Recognition of a DUF1330 domain-containing protein by a nanobody

The starting design was a 118-residue nanobody, modelled against a mostly helical face of a DUF1330 domain-containing protein from Pseudomonadota.

Starting nanobody: EVQLVESGGGLVQPGGSLTLSCAASGSTSSIFVMAWYRQAPGKKRELVAGIFSDGRTVYADSVKGRFTISRDNAKNSVYLQMNSLRAEDTAVYYCAVMLGFFDGELHWGQGTLVTVSS

Target, possibly one domain of the full protein: MTALVLIDLTVHDLPAMTHYEGSVIALARRFGGKPLVKELHPEIIEGQWSPTWLVVLEFPNRQAVRDFYDAPDYQPLKAMRQTAATSNGLIVVGE

The predicted pose of the binder on its target:
Amino acid sequence: MTALVLIDLTVHDLPAMTHYEGSVIALARRFGGKPLVKELHPEIIEGQWSPTWLVVLEFPNRQAVRDFYDAPDYQPLKAMRQTAATSNGLIVVGE
Amino acid sequence: EVQLVESGGGLVQPGGSLTLSCAASGSTSSIFVMAWYRQAPGKKRELVAGIFSDGRTVYADSVKGRFTISRDNAKNSVYLQMNSLRAEDTAVYYCAVMLGFFDGELHWGQGTLVTVSS
Repeated sequence: MTALVLIDLTVHDLPAMTHYEGSVIALARRFGGKPLVKELHPEIIEGQWSPTWLVVLEFPNRQAVRDFYDAPDYQPLKAMRQTAATSNGLIVVGE
Repeated sequence: EVQLVESGGGLVQPGGSLTLSCAASGSTSSIFVMAWYRQAPGKKRELVAGIFSDGRTVYADSVKGRFTISRDNAKNSVYLQMNSLRAEDTAVYYCAVMLGFFDGELHWGQGTLVTVSS
């Protein structure tokens, strides 16, 4: 079942985030991941959630997402992202 | 193709120090990330420290304050100064590099053994 990773970012170091994005997209592709959405001006339909930087990645399944997050290749990139942004992320599995 | 040569491993007493070195050679003009990983027997390989082309550094919590990573971009070399060594630091240490901003793949050295004996 296809899995989506939804990431809500508050970026406070844009140059570092730009370097991170280039490398992480290339790495994600090796795990079957694809960028679907990068939205910097989400239109709020309802509720009080007011994200300012949304990313959606699609993976073949939940295990592919976990394999990506556990990859040695991702660990330095993850550490860089954590210095450049505050993030919330989750996995959603489709039908 | 990139080639990595590690050096500086050896036997050291607890509380001692070692400096690991790694030189990268090959057809690249710039290296985005240079990093040190370690693998103790029966354990997964873990990130110890990384340094980016812009000089930013990251460290595993277990080594913060004791280890310092640095790089020499002209020589395509990365160094790990390891101080206040403990038995738990015993492992094979691997140099790794990530080429270019859009590569996303680590290239690995052969490893150098560090033994901290009580």

All structures and binding changes described here were computed, not measured. Residues are numbered sequentially along each chain, not by an antibody scheme.

Binder Phe32 in CDR1, Phe52 and Val58 in CDR2, and Met98 in CDR3 together covered target His19 and a nonpolar patch of Pro76, Leu77, Ala79 and Met80. Binder Arg56 paired with target Asp13, while residues 101 to 106 of CDR3 ran past target His19, Gly22, Ser23 and Arg30 to Pro72 and Asp73. From the framework, Tyr37 and Trp108 met target Pro72, and Leu47 met Gln75 and Pro76. This design served as the first lead.

Variant 1. The binder received tryptophan in place of Met98 and glutamine in place of Phe102. These CDR3 residues had rested on target Leu77 and Gly22, respectively. As modelled, the pair was a large loss for binding. The variant could not be placed on the target with confidence. A rigid indole may have been too bulky for a space that suited flexible methionine, but the two substitutions were not separated.

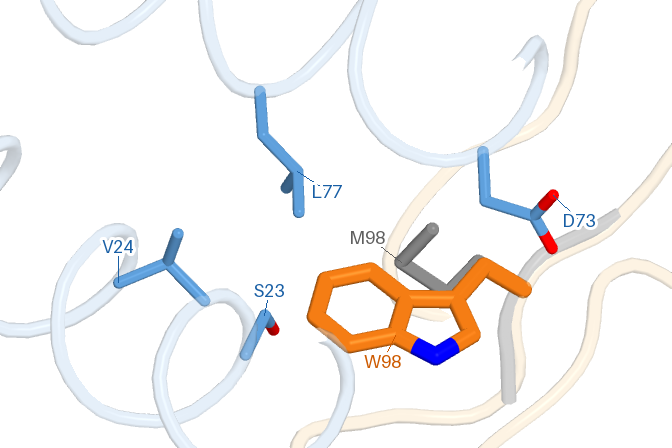
Tryptophan (orange) in place of Met98 (gray), overlaid on the earlier pose, with target Ser23, Val24, Asp73 and Leu77 in blue. In every panel, a dashed line is a polar contact in that particular model; the text counts only contacts that most of the models share.

Variant 2. Arginine was put in place of Glu105, a CDR3 residue lying against target Arg30. The substitution was predicted to strengthen binding, and this variant became the current lead. Arg105 also lay against Arg30, so the contacts did not explain why a like charge was preferred. Arginines can stack, and target Asp73 nearby may have offset the repulsion.

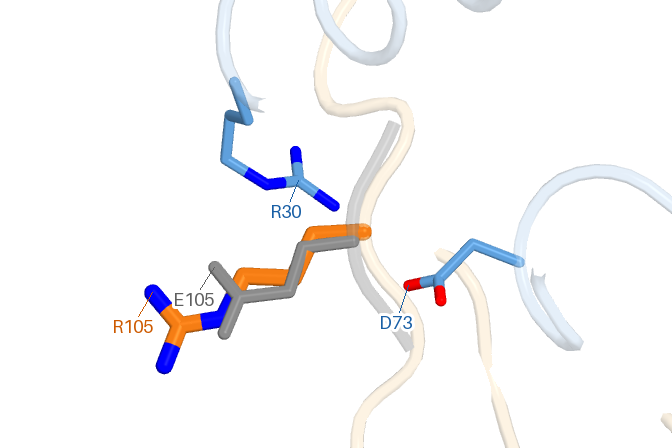
Arginine in place of Glu105, with target Arg30 and Asp73.

Variant 3. CDR3 received tryptophan in place of Asp103 and aspartate in place of Gly104. Asp103 had grazed target Ala26 and Arg30, and the Gly104 backbone had hydrogen-bonded to Arg30. The variant showed far poorer predicted binding than the current lead. No reliable arrangement of the complex emerged. Added bulk or the loss of glycine's flexibility could have distorted the loop.

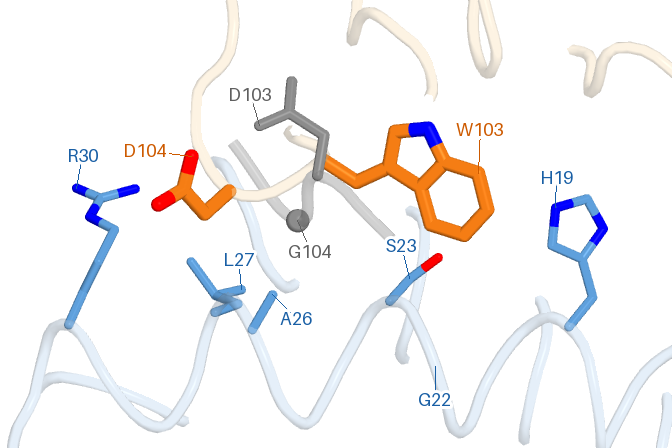
Tryptophan in place of Asp103 and aspartate in place of Gly104, with target Ser23, Ala26, Leu27 and Arg30.

Variant 4. The substitutions were aspartate in place of Gly100, which had no stable contact, and tyrosine in place of Phe102, which had rested on target Gly22. In the calculation, this CDR3 variant outperformed the current lead, and both changes were carried forward with Arg105. Asp100 formed a hydrogen bond to target His19, while Tyr102 only brushed Gly22 and Ala26. A carboxylate is a good partner for a histidine NH, although either substitution could have contributed.

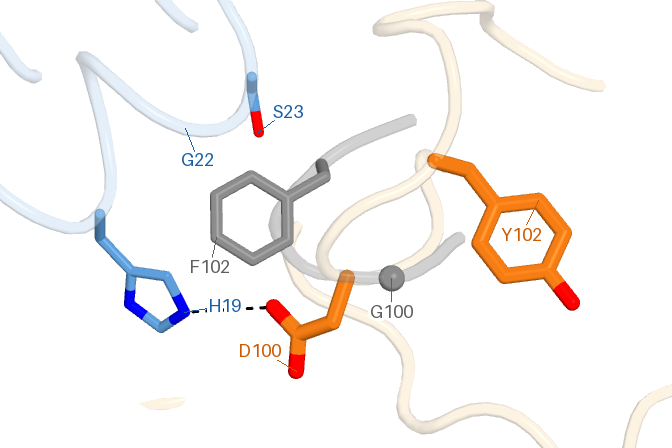
Aspartate in place of Gly100 and tyrosine in place of Phe102, with target His19, Gly22 and Ser23.

Variant 5. Tyrosine was put in place of Phe32, the CDR1 ring seated against target His19, Leu77 and Met80. Taken on its own, it appeared to disfavor binding in the model. Tyr32 kept only His19. Elsewhere, binder Arg56 lost a hydrogen bond to target Thr83, and binder Leu47 gained contact with Pro76. The added hydroxyl was probably ill suited to the nonpolar surroundings of leucine and methionine.

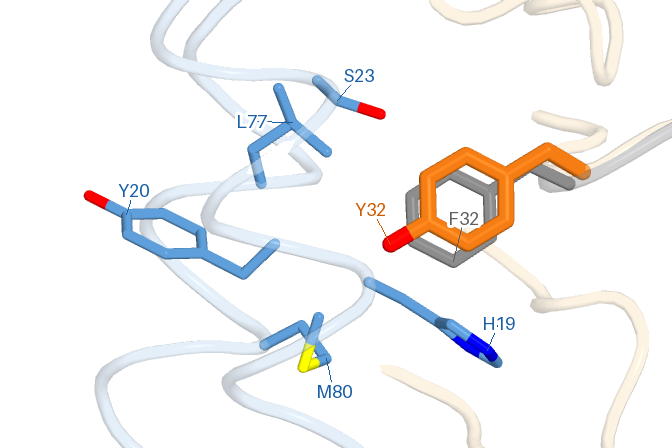
Tyrosine in place of Phe32, with target His19, Tyr20, Ser23, Leu77 and Met80.

Variant 6. The binder received leucine in place of Met98, which had touched target Leu77, and glutamate in place of Asp103, whose backbone bonded to target Arg30 in the current lead. The prediction amounted to a large loss for binding. Leu98 still met Leu77, but Glu103 merely skimmed Ala26, and the bond from binder Arg56 to target Thr83 disappeared. Losing the Arg30 bond may have mattered, as may leucine's branched shape.

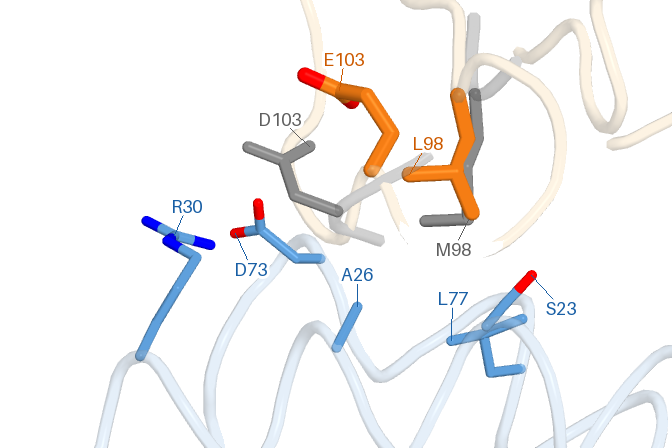
Leucine in place of Met98 and glutamate in place of Asp103, with target Ala26, Arg30 and Leu77.

Variant 7. Isoleucine was put in place of Asp103, again a backbone partner of target Arg30. The substitution was predicted to weaken binding greatly. Ile103 leaned on target Ser23 and made no bond to Arg30. Since the lost bond came from the main chain, aspartate may have served by favoring a loop shape that beta-branched isoleucine did not.

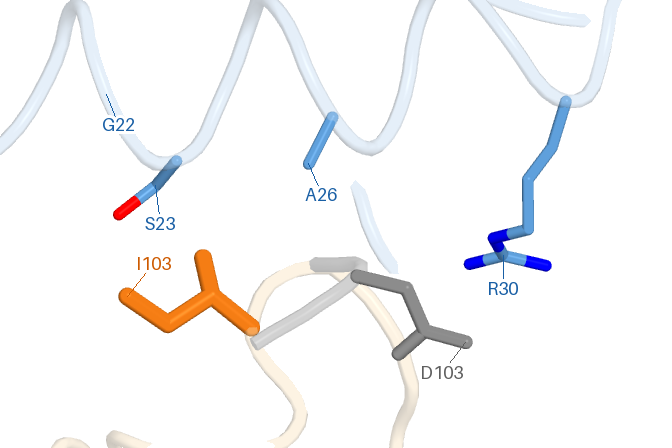
Isoleucine in place of Asp103, with target Gly22, Ser23, Ala26 and Arg30.

Variant 8. The binder received isoleucine in place of Asp100, which had hydrogen-bonded to target His19. The variant showed much poorer computed binding. Ile100 found no lasting contact. A hydrocarbon side chain cannot accept a hydrogen bond, and it apparently gained no packing in exchange.

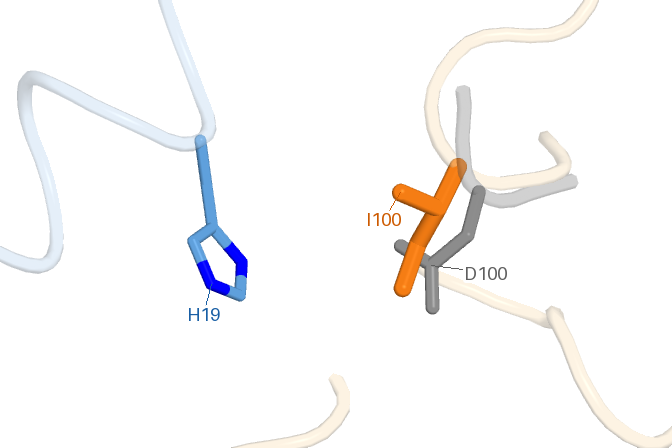
Isoleucine in place of Asp100, with target His19.

Variant 9. Serine was put in place of Arg56 in CDR2. The arginine had formed a salt bridge with target Asp13, lain along Met80 and Thr83, and hydrogen-bonded to Thr83. As modelled, the binder fell far short of the current lead. Ser56 held none of these contacts, presumably because it lacked both the reach and the charge.

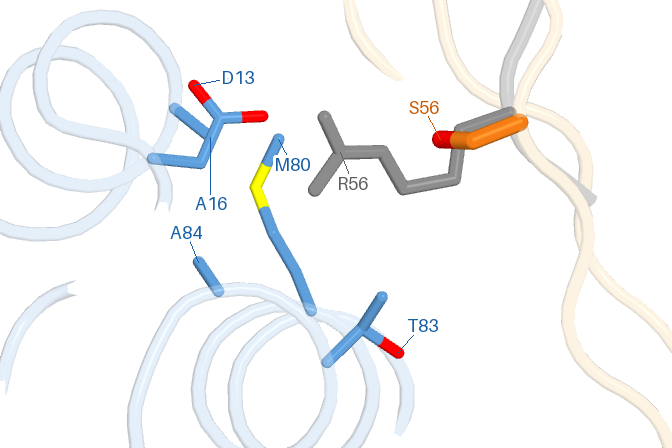
Serine in place of Arg56, with target Asp13, Met80 and Thr83.

Variant 10. Serine in place of Arg56 was combined with alanine in place of Gly104. Arg56 had engaged target Asp13, Met80 and Thr83, while Gly104 had lightly touched Ser23, Ala26, Leu27, Arg30 and Asp73. Taken together, the changes appeared to disfavor binding in the model. Ser56 again had no stable partner, but Ala104 met target Ser23 and bonded to Arg30 through its backbone. Binder Phe101 gained a backbone bond to Ser23, and binder Leu47 reached Pro76. The predicted loss was smaller than with Ser56 alone, suggesting that the methyl group helped seat CDR3.

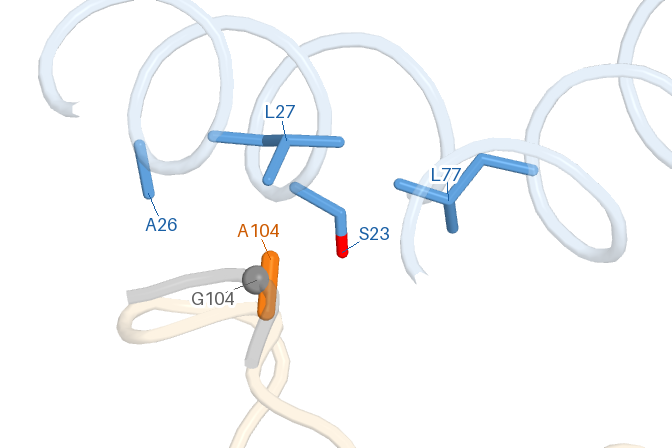
Alanine in place of Gly104, with target Ser23, Ala26, Leu27 and Leu77.

Variant 11. Tyrosine was put in place of Val58, a CDR2 residue touching target Ala79. By the calculation, this was a gain for binding, and Tyr58 joined Asp100, Tyr102 and Arg105 in the current lead. The ring covered both Pro76 and Ala79. Binder Phe52 also reached Ala79, while binder Leu47 left Gln75. Aromatic faces pack well against proline, which probably let tyrosine use surface beyond valine's reach.

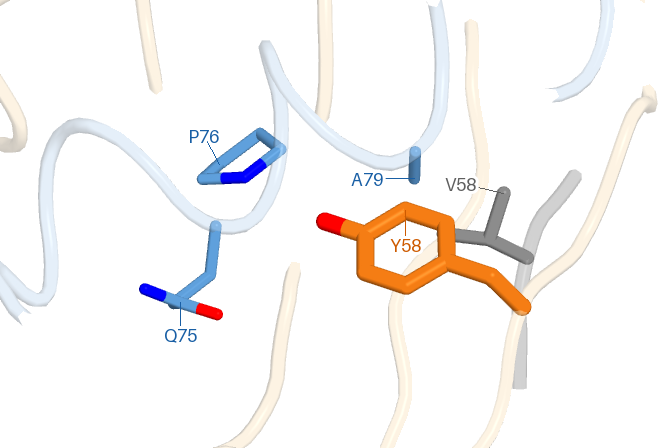
Tyrosine in place of Val58, with target Gln75, Pro76 and Ala79.

Variant 12. The binder received histidine in place of Arg56, which had bonded to target Asp13 and Thr83, and asparagine in place of Asp100, the partner of target His19. The pair was predicted to weaken binding sharply. His56 scarcely reached Asp13 and Thr83, and Asn100 had no persistent contact. Binder Phe52 and Tyr58 lost target Ala79 and Pro76, respectively. Both substitutions gave up a full charge, a plausible cause, though their shares could not be assigned.

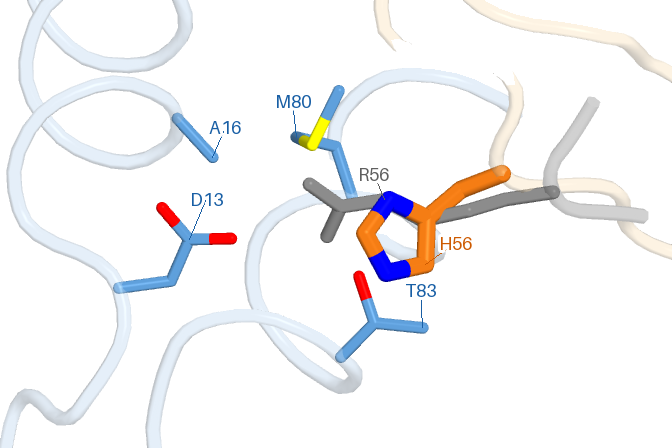
Histidine in place of Arg56, with target Asp13, Ala16, Met80 and Thr83.

Variant 13. Valine was put in place of Phe52, the CDR2 ring spanning target Pro76, Ala79 and Met80. The variant showed far poorer predicted binding. Its position on the target was too uncertain for contacts to be read. Valine, although nonpolar, was probably too small to cover the patch.

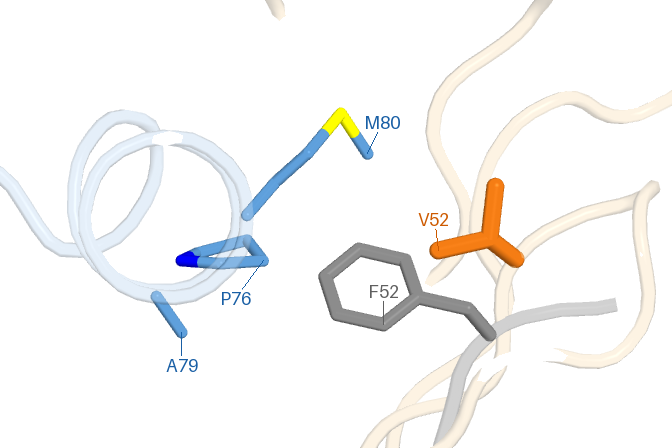
Valine in place of Phe52, with target Pro76, Ala79 and Met80.

Variant 14. The binder received arginine in place of Tyr58, which had covered target Pro76 and Ala79. In the calculation, it underperformed the current lead by a wide margin. Arg58 lay against Ala79 and Thr83 and hydrogen-bonded to Gln82 and the Ala79 backbone, but left Pro76. Binder Arg56 gained target Met80, and binder Phe101 took over from Tyr102 at His19. The new polar bonds apparently did not repay the loss of the ring on proline.

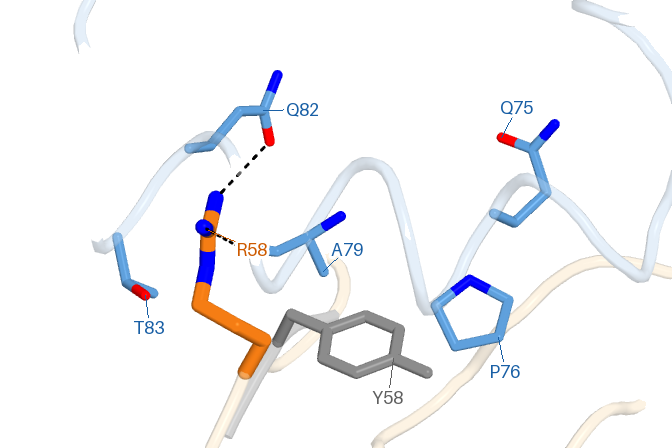
Arginine in place of Tyr58, with target Pro76, Ala79, Gln82 and Thr83.

Variant 15. The substitutions were leucine in place of Val33, a CDR1 residue touching target Pro76, and phenylalanine in place of Tyr102, which now rested on target His19 and Gly22. Taken together, they appeared to disfavor binding strongly in the model. Leu33 kept Pro76, but Phe102 only grazed Ala26. Binder Phe52, Arg56 and Tyr58 lost their links to target Ala79, Thr83 and Pro76, respectively, while binder Leu47 gained Gln75 and Pro76. Either the larger leucine or the missing hydroxyl could have shifted the fit.

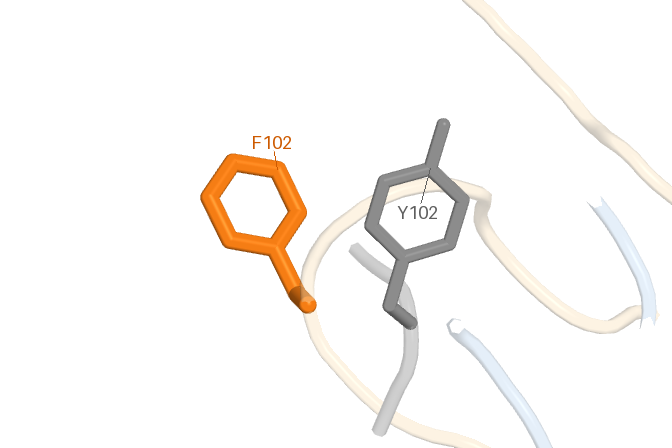
Phenylalanine in place of Tyr102, with the earlier binder overlaid on the new pose and no target residue near enough to draw.

Variant 16. Glutamine was put in place of Asp100, the binder's hydrogen-bond partner for target His19. As computed, this was a large loss for binding. Gln100 bonded to His19 through its backbone instead. Binder Arg56 lost its salt bridge, Phe52 left target Pro76, and Tyr102 left His19, although binder Leu47 and Met98 gained Gln75 and Pro76, respectively. A longer, neutral amide seemed unable to stand in for the short carboxylate.

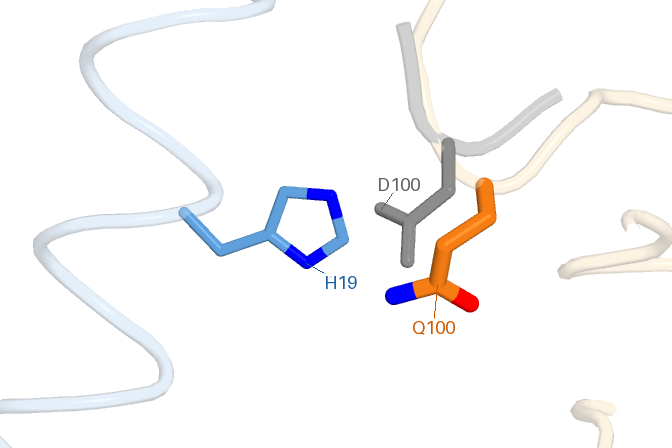
Glutamine in place of Asp100, with target His19.

Variant 17. The binder received leucine in place of Tyr102, which had lain on target His19 and Gly22. The substitution was predicted to weaken binding greatly. Leu102 made only glancing contact with Gly22, Ser23 and Ala26. Binder Val33 and Tyr58 lost target Pro76 and Phe52 lost Ala79, while Leu47 gained Gln75 and Pro76. A flat ring probably fitted the shallow helix surface at glycine better than a branched chain did.

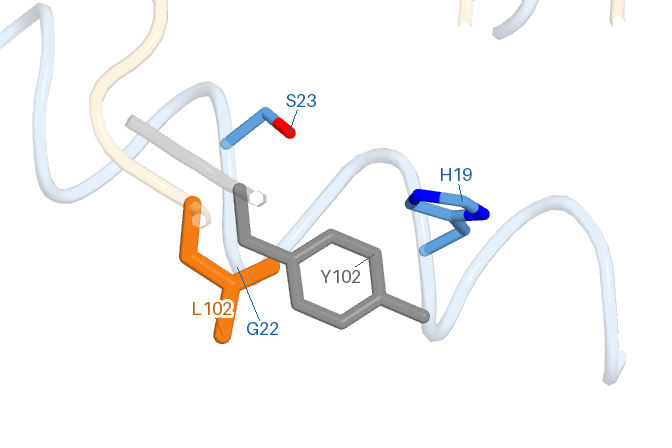
Leucine in place of Tyr102, with target His19, Gly22 and Ser23.

The best design overall was variant 11, with tyrosine in place of Val58, aspartate in place of Gly100, tyrosine in place of Phe102 and arginine in place of Glu105. Its predicted binding was far better than that of the starting design, and its interface was modelled with moderate confidence.

Final nanobody: EVQLVESGGGLVQPGGSLTLSCAASGSTSSIFVMAWYRQAPGKKRELVAGIFSDGRTYYADSVKGRFTISRDNAKNSVYLQMNSLRAEDTAVYYCAVMLDFYDGRLHWGQGTLVTVSS

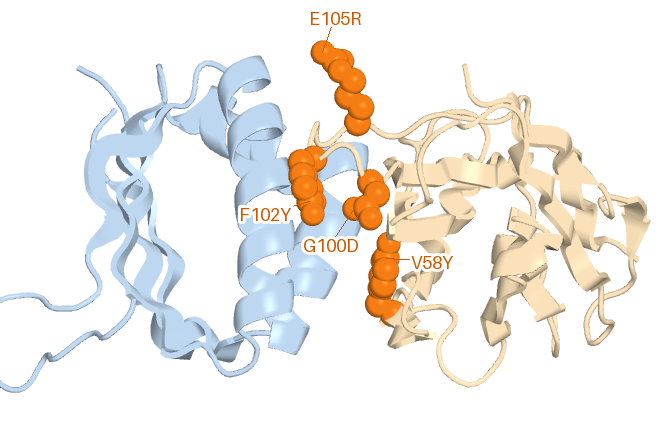
The final complex, with the target pale blue, the binder pale orange and the side chains that differ from the start as orange spheres.

Against this target, the predictions favored aromatic cover for the patch around Pro76, Ala79 and Met80, supplied by binder Phe32, Phe52 and Tyr58. They also favored two charged partners: a long, positive Arg56 for target Asp13 and a short, negative Asp100 for target His19. Further along CDR3, they favored Tyr102 over leucine beside target Gly22, Asp103 with its backbone toward target Arg30, and, for no clear structural reason, Arg105 over glutamate.

Binder position 104 seemed best kept small, with alanine helpful alongside Ser56 but untested with Arg56. Val33 and Met98 were changed only in pairs, and Tyr37, Leu106 and Trp108, which surrounded target Pro72, were never varied, so their individual requirements remained open.

The predictions argued against adding a hydroxyl at binder position 32, shrinking 52 to valine, shortening and neutralizing 56, trading the ring at 58 for arginine, removing the charge at 100, or placing isoleucine at 103. Additional hydrogen bonds alone did not assure a predicted gain when aromatic packing was given up to make them.